The target is a bacterial methylated-DNA--protein-cysteine methyltransferase, a repair protein that moves alkyl groups from damaged DNA onto one of its own cysteines.

Target sequence: MKNIKGISFLYNKEIGYLEIIEEKDGISEISFLGNIDIETRKNLYNIFNESPLTKKCSQQLEEYFNGKKKEFNIKLDIKGTEFQKQCWKTLTKVPYGETISYSDEAKMIGNDKAVRAVGSANGKNCIPIIIPCHRIISKDGKLGGYSGGEGGNKGIEIKKYLLELEKKFK

The binder is a nanobody, numbered here sequentially along its chain and not by an antibody scheme.

Starting sequence: EVQLVESGGGLVQTGGSLRLSCTASGSKISDMVSGWYRQVPGTQYELVAGINDEGATQYEDSVKGRFTISRDNAKNTLYLQMNSLKPEDTGMYYCAGIAGPGAPESWGQGTQVTVSS

Structure prediction before any mutation:
């Protein structure tokens, strides 16, 4: 965990705690921690503090959860392969409250045969919500997996919540 | 999986010294934010001393000047040197850490420190 410039935490009653991390070039990670002992976690991070950017990101996420923010304005530090970055850049083109299929995303990046690789890249998204991998679903309407959850079902529930939230406020 | 194993607790007289050790596996201690916690039964855990991945340290006020946190990266081990021990330092001491962004906290099973009058 080198080069951390700031850490913020945000609570949402439906999904628990989010951990927001700034590194060299911007926000590098949003993690879904669930319902943890936040005071213990803060104590281990006590020598890292909030930064102006992690505060700004936390505020935009809070507005998003309240239906008051549909697009983010936050500097990101995106790390990945060129293929992964192409996948994630394409995700940012999917409008709020809309979804596309994994095959649609593969087509949009110019490689309609890469559907499985697109799914894998979306699963490695370190900045969920802002890079909206929750807006990608299977062609038959099933949710598939979600990068923000560990162990499948927890991630799917977060994805469902985000999609329902966006439908509600579209 | 990160595992943390403490050792070095025991019974010591007031004014004495102990050195606690915490050996990590499944991650490098140099990549962790880590520290020592203590608990008297029926109370909350309190942070005793912490060290981040860049080596910056933090101490609870009551132990400043008496306790020193350190690590030996070659042995993958975190230490707590406890000097000038007082009866108030009695408790179960736990090593804990976070191996990366979003990672779960890892905890040892604890080592008992008892300081007699």
């Amino acid at each position: 965990m080198k080069n951390i410039k700031g850490i913020s935490f945000l609570y949402n009653k439906e999904i628990g705690y989010l951990e927001i991390i700034e590194e060299k070039d911007g926000i590098s990670e949003i993690s879904f921690l669930g319902n943890i002992d936040i005071e213990t976690r803060k104590n281990l991070y006590n020598i890292f503090n909030e930064s102006p950017l992690t505060k700004k990101c936390s505020q935009q996420l809070e507005e998003y959860f309240n239906g008051k923010k549909k697009e983010f304005n936050i500097k990101l530090d995106i790390k990945g392969t060129e293929f992964q970055k192409q996948c994630w850049k394409t995700l940012t083109k999917v409008p709020y409250g809309e979804t596309i299929s994994y095959s649609d995303e593969a087509k949009m990046i110019g490689n309609d045969k890469a559907v499985r690789a697109v799914g894998s890249a979306n699963g490695k998204n370190c900045i969920p919500i802002i890079i909206p991998c929750h807006r990608i679903i299977s062609k038959d309407g099933k949710l598939g997996g979600y990068s923000g959850g560990e162990g499948g079902n927890k991630g799917i529930e977060i994805k469902k919540y985000l999609l329902e939230l966006e439908k509600k406020f579209k | 999986e990160v595992q943390l194993v403490e050792s070095g607790g025991g019974l010591v007289q007031t004014g004495g010294s102990l050195r606690l050790s915490c050996t990590a596996s499944g991650s490098k201690i140099s990549d962790m934010v880590s520290g020592w916690y203590r608990q008297v039964p029926g109370t909350q855990y309190e942070l005793v001393a912490g060290i981040n991945d860049e080596g910056a340290t933090q101490y609870e006020d009551s132990v400043k000047g008496r306790f020193t946190i350190s690590r030996d990266n070659a042995k993958n081990t975190l230490y707590l040197q406890m000097n000038s021990l007082k009866p108030e330092d009695t408790g179960m001491y736990y090593c804990a850490g976070i191996a990366g962004p979003g990672a779960p906290e890892s905890w040892g099973q604890g080592t008992q420190v008892t300081v007699s009058s």

The site on the target has three parts. A helical stretch supplies Thr40, Arg41, Asn43, Leu44 and Tyr45. Loops supply Met1 to Asn3 and Asn46 to Phe48, and neighboring strands add Glu19, Ile21, Glu29, Ser31 and Leu33. The nanobody's CDR2 faces the loops, while its CDR3 reaches across the helix to the strands.

All structures here are models, and every statement about binding is a prediction drawn from them, not a measurement. Each step is compared with the baseline, the best design up to that point.

The first step is G97V, in CDR3, where the glycine only grazes the target's Leu44. The mutation is expected to reduce affinity. No reliable bound structure emerges, so there are no new contacts to examine. Perhaps the position lacks room for a side chain, or the loop needs glycine's backbone freedom. The starting design remains the baseline.

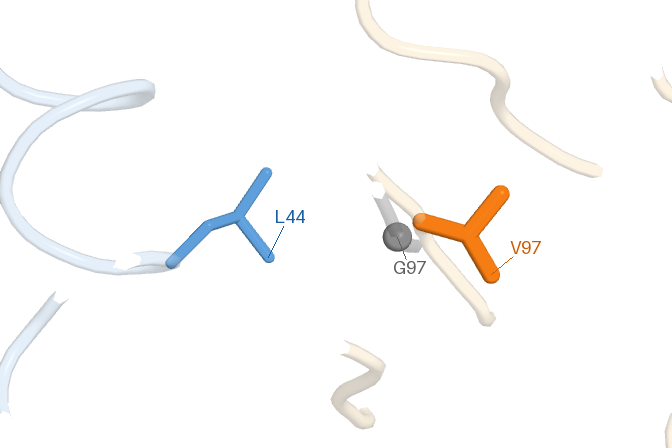
G97V beside target Leu44, with the old side chain in gray, the new one in orange and target residues in blue. Dashes in these pictures mark polar contacts in a single prediction; the text goes by what most predictions agree on, which may be fewer bonds.

Next comes N52R, in CDR2. The asparagine rests against the target's Ile47 and Phe48. Predicted affinity is essentially unchanged, and the mutation is set aside. Arginine touches the same two residues, so its added length and charge apparently find no useful partner.

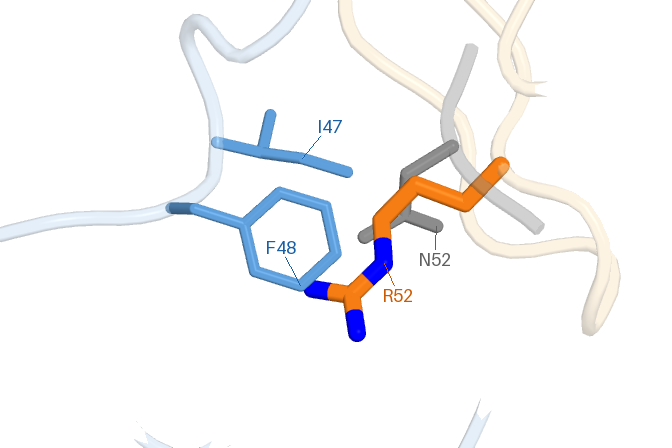
N52R with target Ile47 and Phe48.

G102S alters a CDR3 glycine whose backbone hydrogen-bonds to the target's Glu19. A large loss of affinity is expected, and Gly102 stays. The variant cannot be placed on the target with confidence. Glycine can adopt backbone angles that other residues resist, and this turn may depend on them.

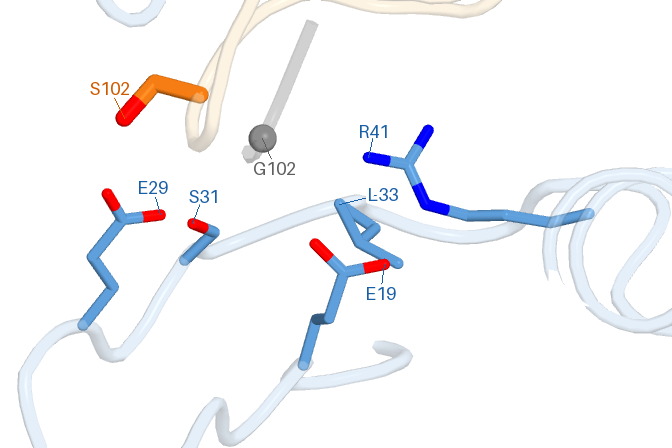
G102S with target Glu19, Glu29, Ser31, Leu33 and Arg41.

N52I returns to the asparagine lying against target Ile47 and Phe48. This mutation is expected to enhance affinity, and it becomes part of the baseline. Isoleucine keeps both contacts and also reaches the target's Lys2. A compact, branched hydrocarbon plausibly fits these nonpolar neighbors better than an amide does. Nearby, binder Leu47 takes over from Gln58 in touching target Asn46, and binder Asp53 loses its hydrogen bond to the Lys2 backbone.

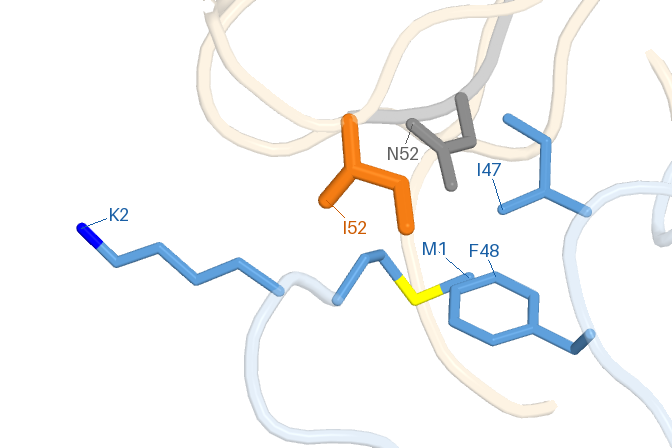
N52I with target Met1, Lys2, Ile47 and Phe48.

I52M then replaces that isoleucine, which contacts target Lys2, Ile47 and Phe48. The model predicts a steep fall in affinity, so isoleucine is retained. Methionine still meets Ile47 and Phe48 but misses Lys2. Binder Gln58 again replaces Leu47 at target Asn46, and Asp53 touches target Met1. These modest shifts do not fully explain so large a loss, though the series suggests that shape matters here more than hydrophobicity alone.

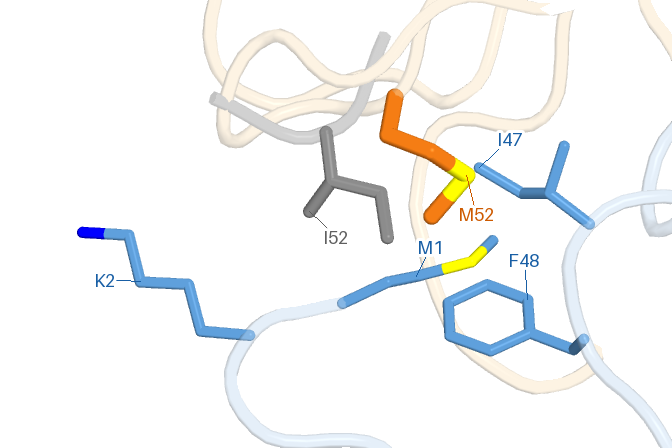
I52M with target Met1, Lys2, Ile47 and Phe48.

The next step, G50N/D53P, changes two CDR2 residues. Gly50 makes only marginal contact with target Ile47, as does Asp53 with target Lys2. Together the mutations are expected to enhance affinity, and both are carried forward. Asn50 hydrogen-bonds to the target's Leu44 backbone and to Asn46, while Pro53 sits against Met1. An amide suits the exposed polar groups at the end of a helix, and proline may steady the loop, but neither can be credited separately.

The surroundings adjust as well. Binder Tyr37 moves its hydrogen bond from the backbone of target Asn43 to that of Thr40, and binder Glu54 gains one to the Asn3 backbone. Binder Leu47 loses contact with target Asn46, and Glu105 with Leu44.

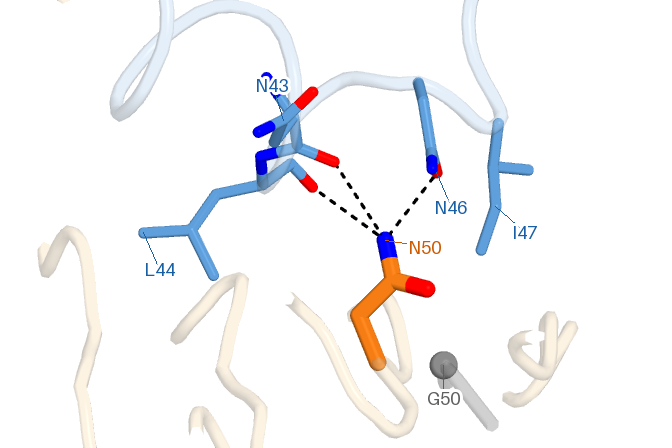
G50N with target Asn43, Leu44, Asn46 and Ile47.

N50R/A103Y pairs a CDR2 mutation with one in CDR3. Asn50 holds the hydrogen bonds just described, and the backbone of Ala103 bonds to target Arg41. Affinity is expected to drop sharply, and the pair is discarded. Modeling yields no trustworthy complex. Both replacements are much larger and could crowd the interface, although the blame cannot be divided between them.

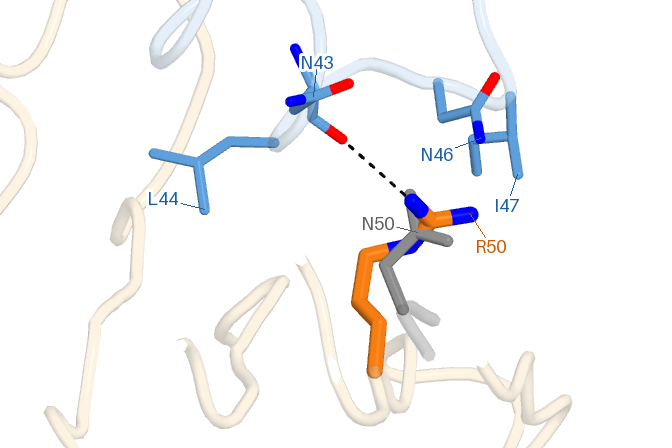
N50R with target Asn43, Leu44, Asn46 and Ile47.

In A56N/E105K, the CDR2 alanine being replaced just brushes target Ile47, and the CDR3 glutamate lies against target Arg41 in a salt bridge. The combination is expected to reduce affinity greatly, so the baseline stands. The binding geometry is left uncertain. Placing lysine near arginine could turn attraction into repulsion, but this step cannot exclude an effect of Asn56.

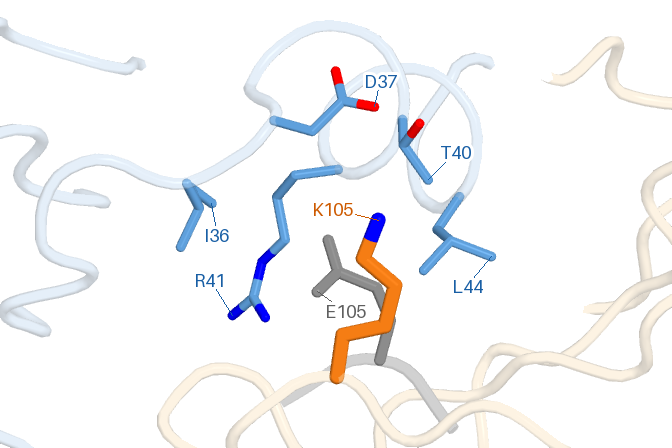
E105K with target Ile36, Asp37, Thr40, Arg41 and Leu44.

G97Y revisits the glycine at the edge of target Leu44. The prediction is for much weaker binding, and Gly97 is kept. As with valine, no dependable complex appears. That both a branched and an aromatic residue fare poorly supports the idea of a cramped or conformationally demanding position.

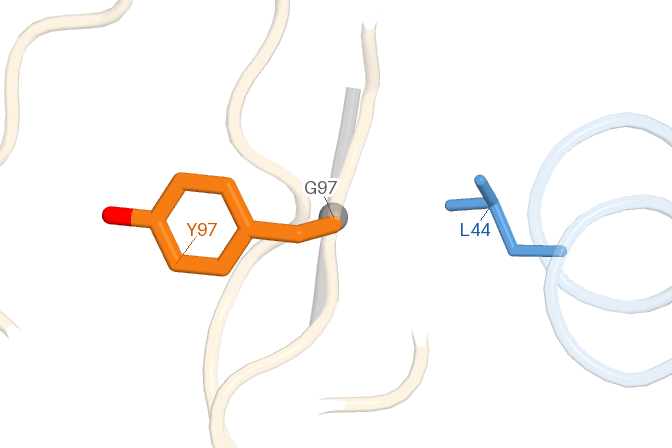
G97Y with target Leu44.

G102R substitutes arginine for the glycine that bonds through its backbone to target Glu19. This is expected to reduce affinity severely and is not adopted. Although target Glu19 and Glu29 might seem inviting partners for a positive charge, the model settles on no convincing arrangement. Since little serine also fares badly, the likely problem is the loss of glycine itself.

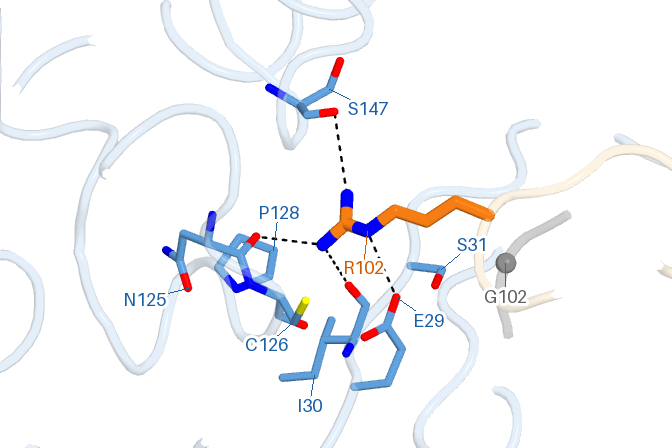
G102R with target Glu29, Ile30, Ser31, Asn125, Cys126, Pro128 and Ser147.

A56M lengthens the alanine that lightly touches target Ile47. No appreciable change in affinity is expected, and alanine stays. Methionine does pack against Ile47, but the contact may be too peripheral to repay the cost of ordering a flexible side chain.

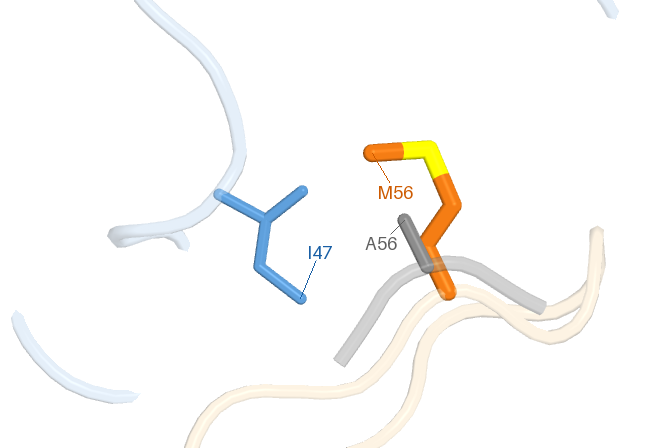
A56M with target Ile47.

In CDR1, D31E extends an aspartate that has little contact with target Met1. Expected affinity stays about level, leaving the baseline as it is. Glu31 forms a backbone-to-backbone hydrogen bond with Met1. That bond makes no use of the longer side chain, and it shows that an added contact need not bring a predicted gain.

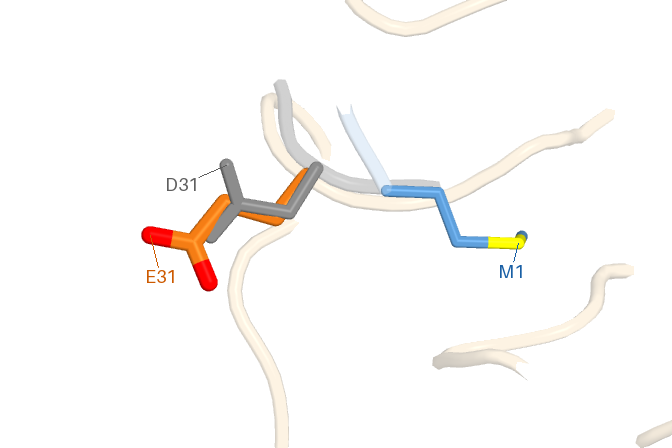
D31E with target Met1.

Q58E converts an amide to a carboxylate at a CDR2 position that leans on target Ile47. The expected result is a major reduction in affinity, so Gln58 remains. No credible binding mode is found. The two side chains are nearly the same shape, which points to the cost of placing a charge beside a nonpolar residue, or to the loss of a hydrogen-bond donor.

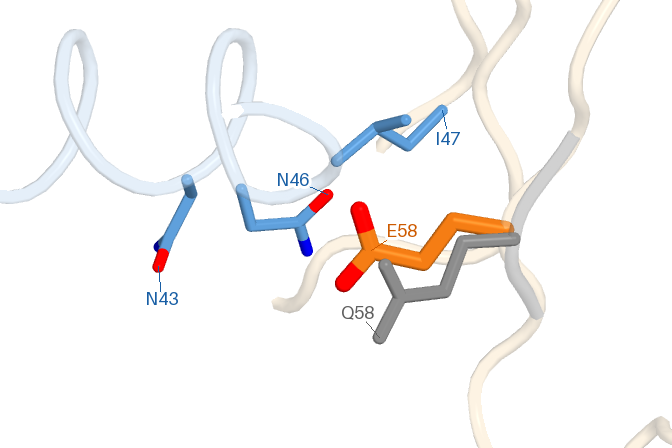
Q58E laid onto the baseline's pose, with target Asn43, Asn46 and Ile47.

E105K now appears alone, replacing the glutamate that pairs with target Arg41. It is expected to reduce affinity drastically and is dropped. Again the complex cannot be modeled reliably. The charge reversal is therefore enough to account for the earlier A56N/E105K result, probably through repulsion from Arg41, while the effect of A56N stays unknown.

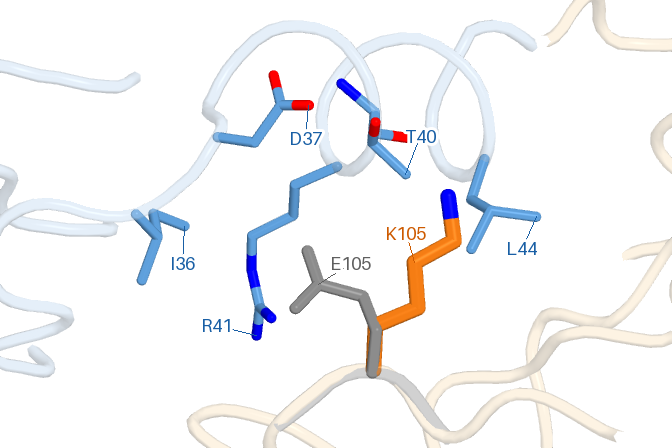
E105K laid onto the baseline's pose, with target Ile36, Asp37, Thr40, Arg41 and Leu44.

E105V puts valine in place of the same salt-bridged glutamate beside target Arg41. Affinity is expected to improve, and the mutation joins the baseline. Valine gives up the ion pair and packs against target Thr40 and Leu44. An exposed salt bridge often contributes little, because both charges are already well solvated, so covering nonpolar surface may be worth more. Lysine's poor showing evidently did not mean that an acid was required.

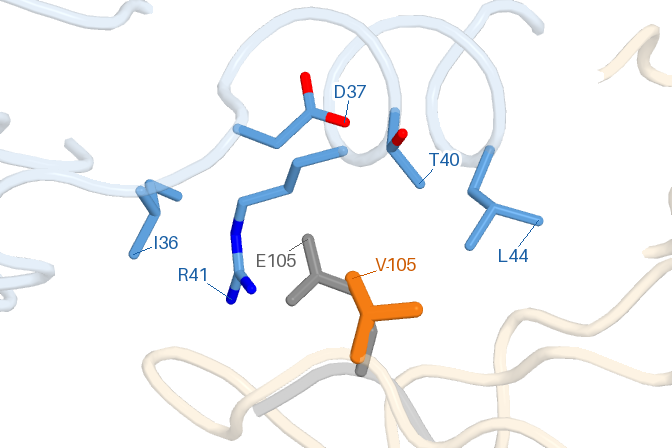
E105V with target Ile36, Asp37, Thr40, Arg41 and Leu44.

The best design overall carries G50N/N52I/D53P/E105V. Its interface is modeled with confidence, and it is expected to bind far more strongly than the starting nanobody.

Final sequence: EVQLVESGGGLVQTGGSLRLSCTASGSKISDMVSGWYRQVPGTQYELVANIIPEGATQYEDSVKGRFTISRDNAKNTLYLQMNSLKPEDTGMYYCAGIAGPGAPVSWGQGTQVTVSS

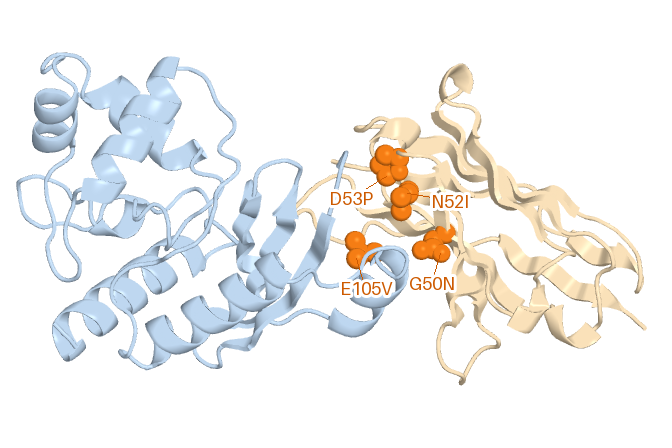
The whole final complex, with the target in pale blue, the binder in pale orange and the side chains that differ from the start as orange spheres.

Against this target, the predictions favor compact nonpolar side chains over the patch formed by its Met1, Leu44, Tyr45, Ile47 and Phe48. Binder Val33 and Ile98 cover the center, Ile52 meets Ile47 and Phe48, Val105 meets Thr40 and Leu44, and Pro101 bridges Met1, Ile21 and Glu29. Around them, the favored design places hydrogen bonds from binder Tyr37, Asn50 and Glu54 to the target's backbone, and from the binder backbone at Gly102 and Ala103 to target Glu19 and Arg41. Asn50 and Pro53 are supported only as a pair.

The predictions also favor keeping glycine at binder positions 97 and 102 and neutral glutamine at 58. They argue against methionine at 52, lysine at 105, and the bulky combination of Arg50 with Tyr103. Longer side chains at positions 31 and 56 offer little expected benefit.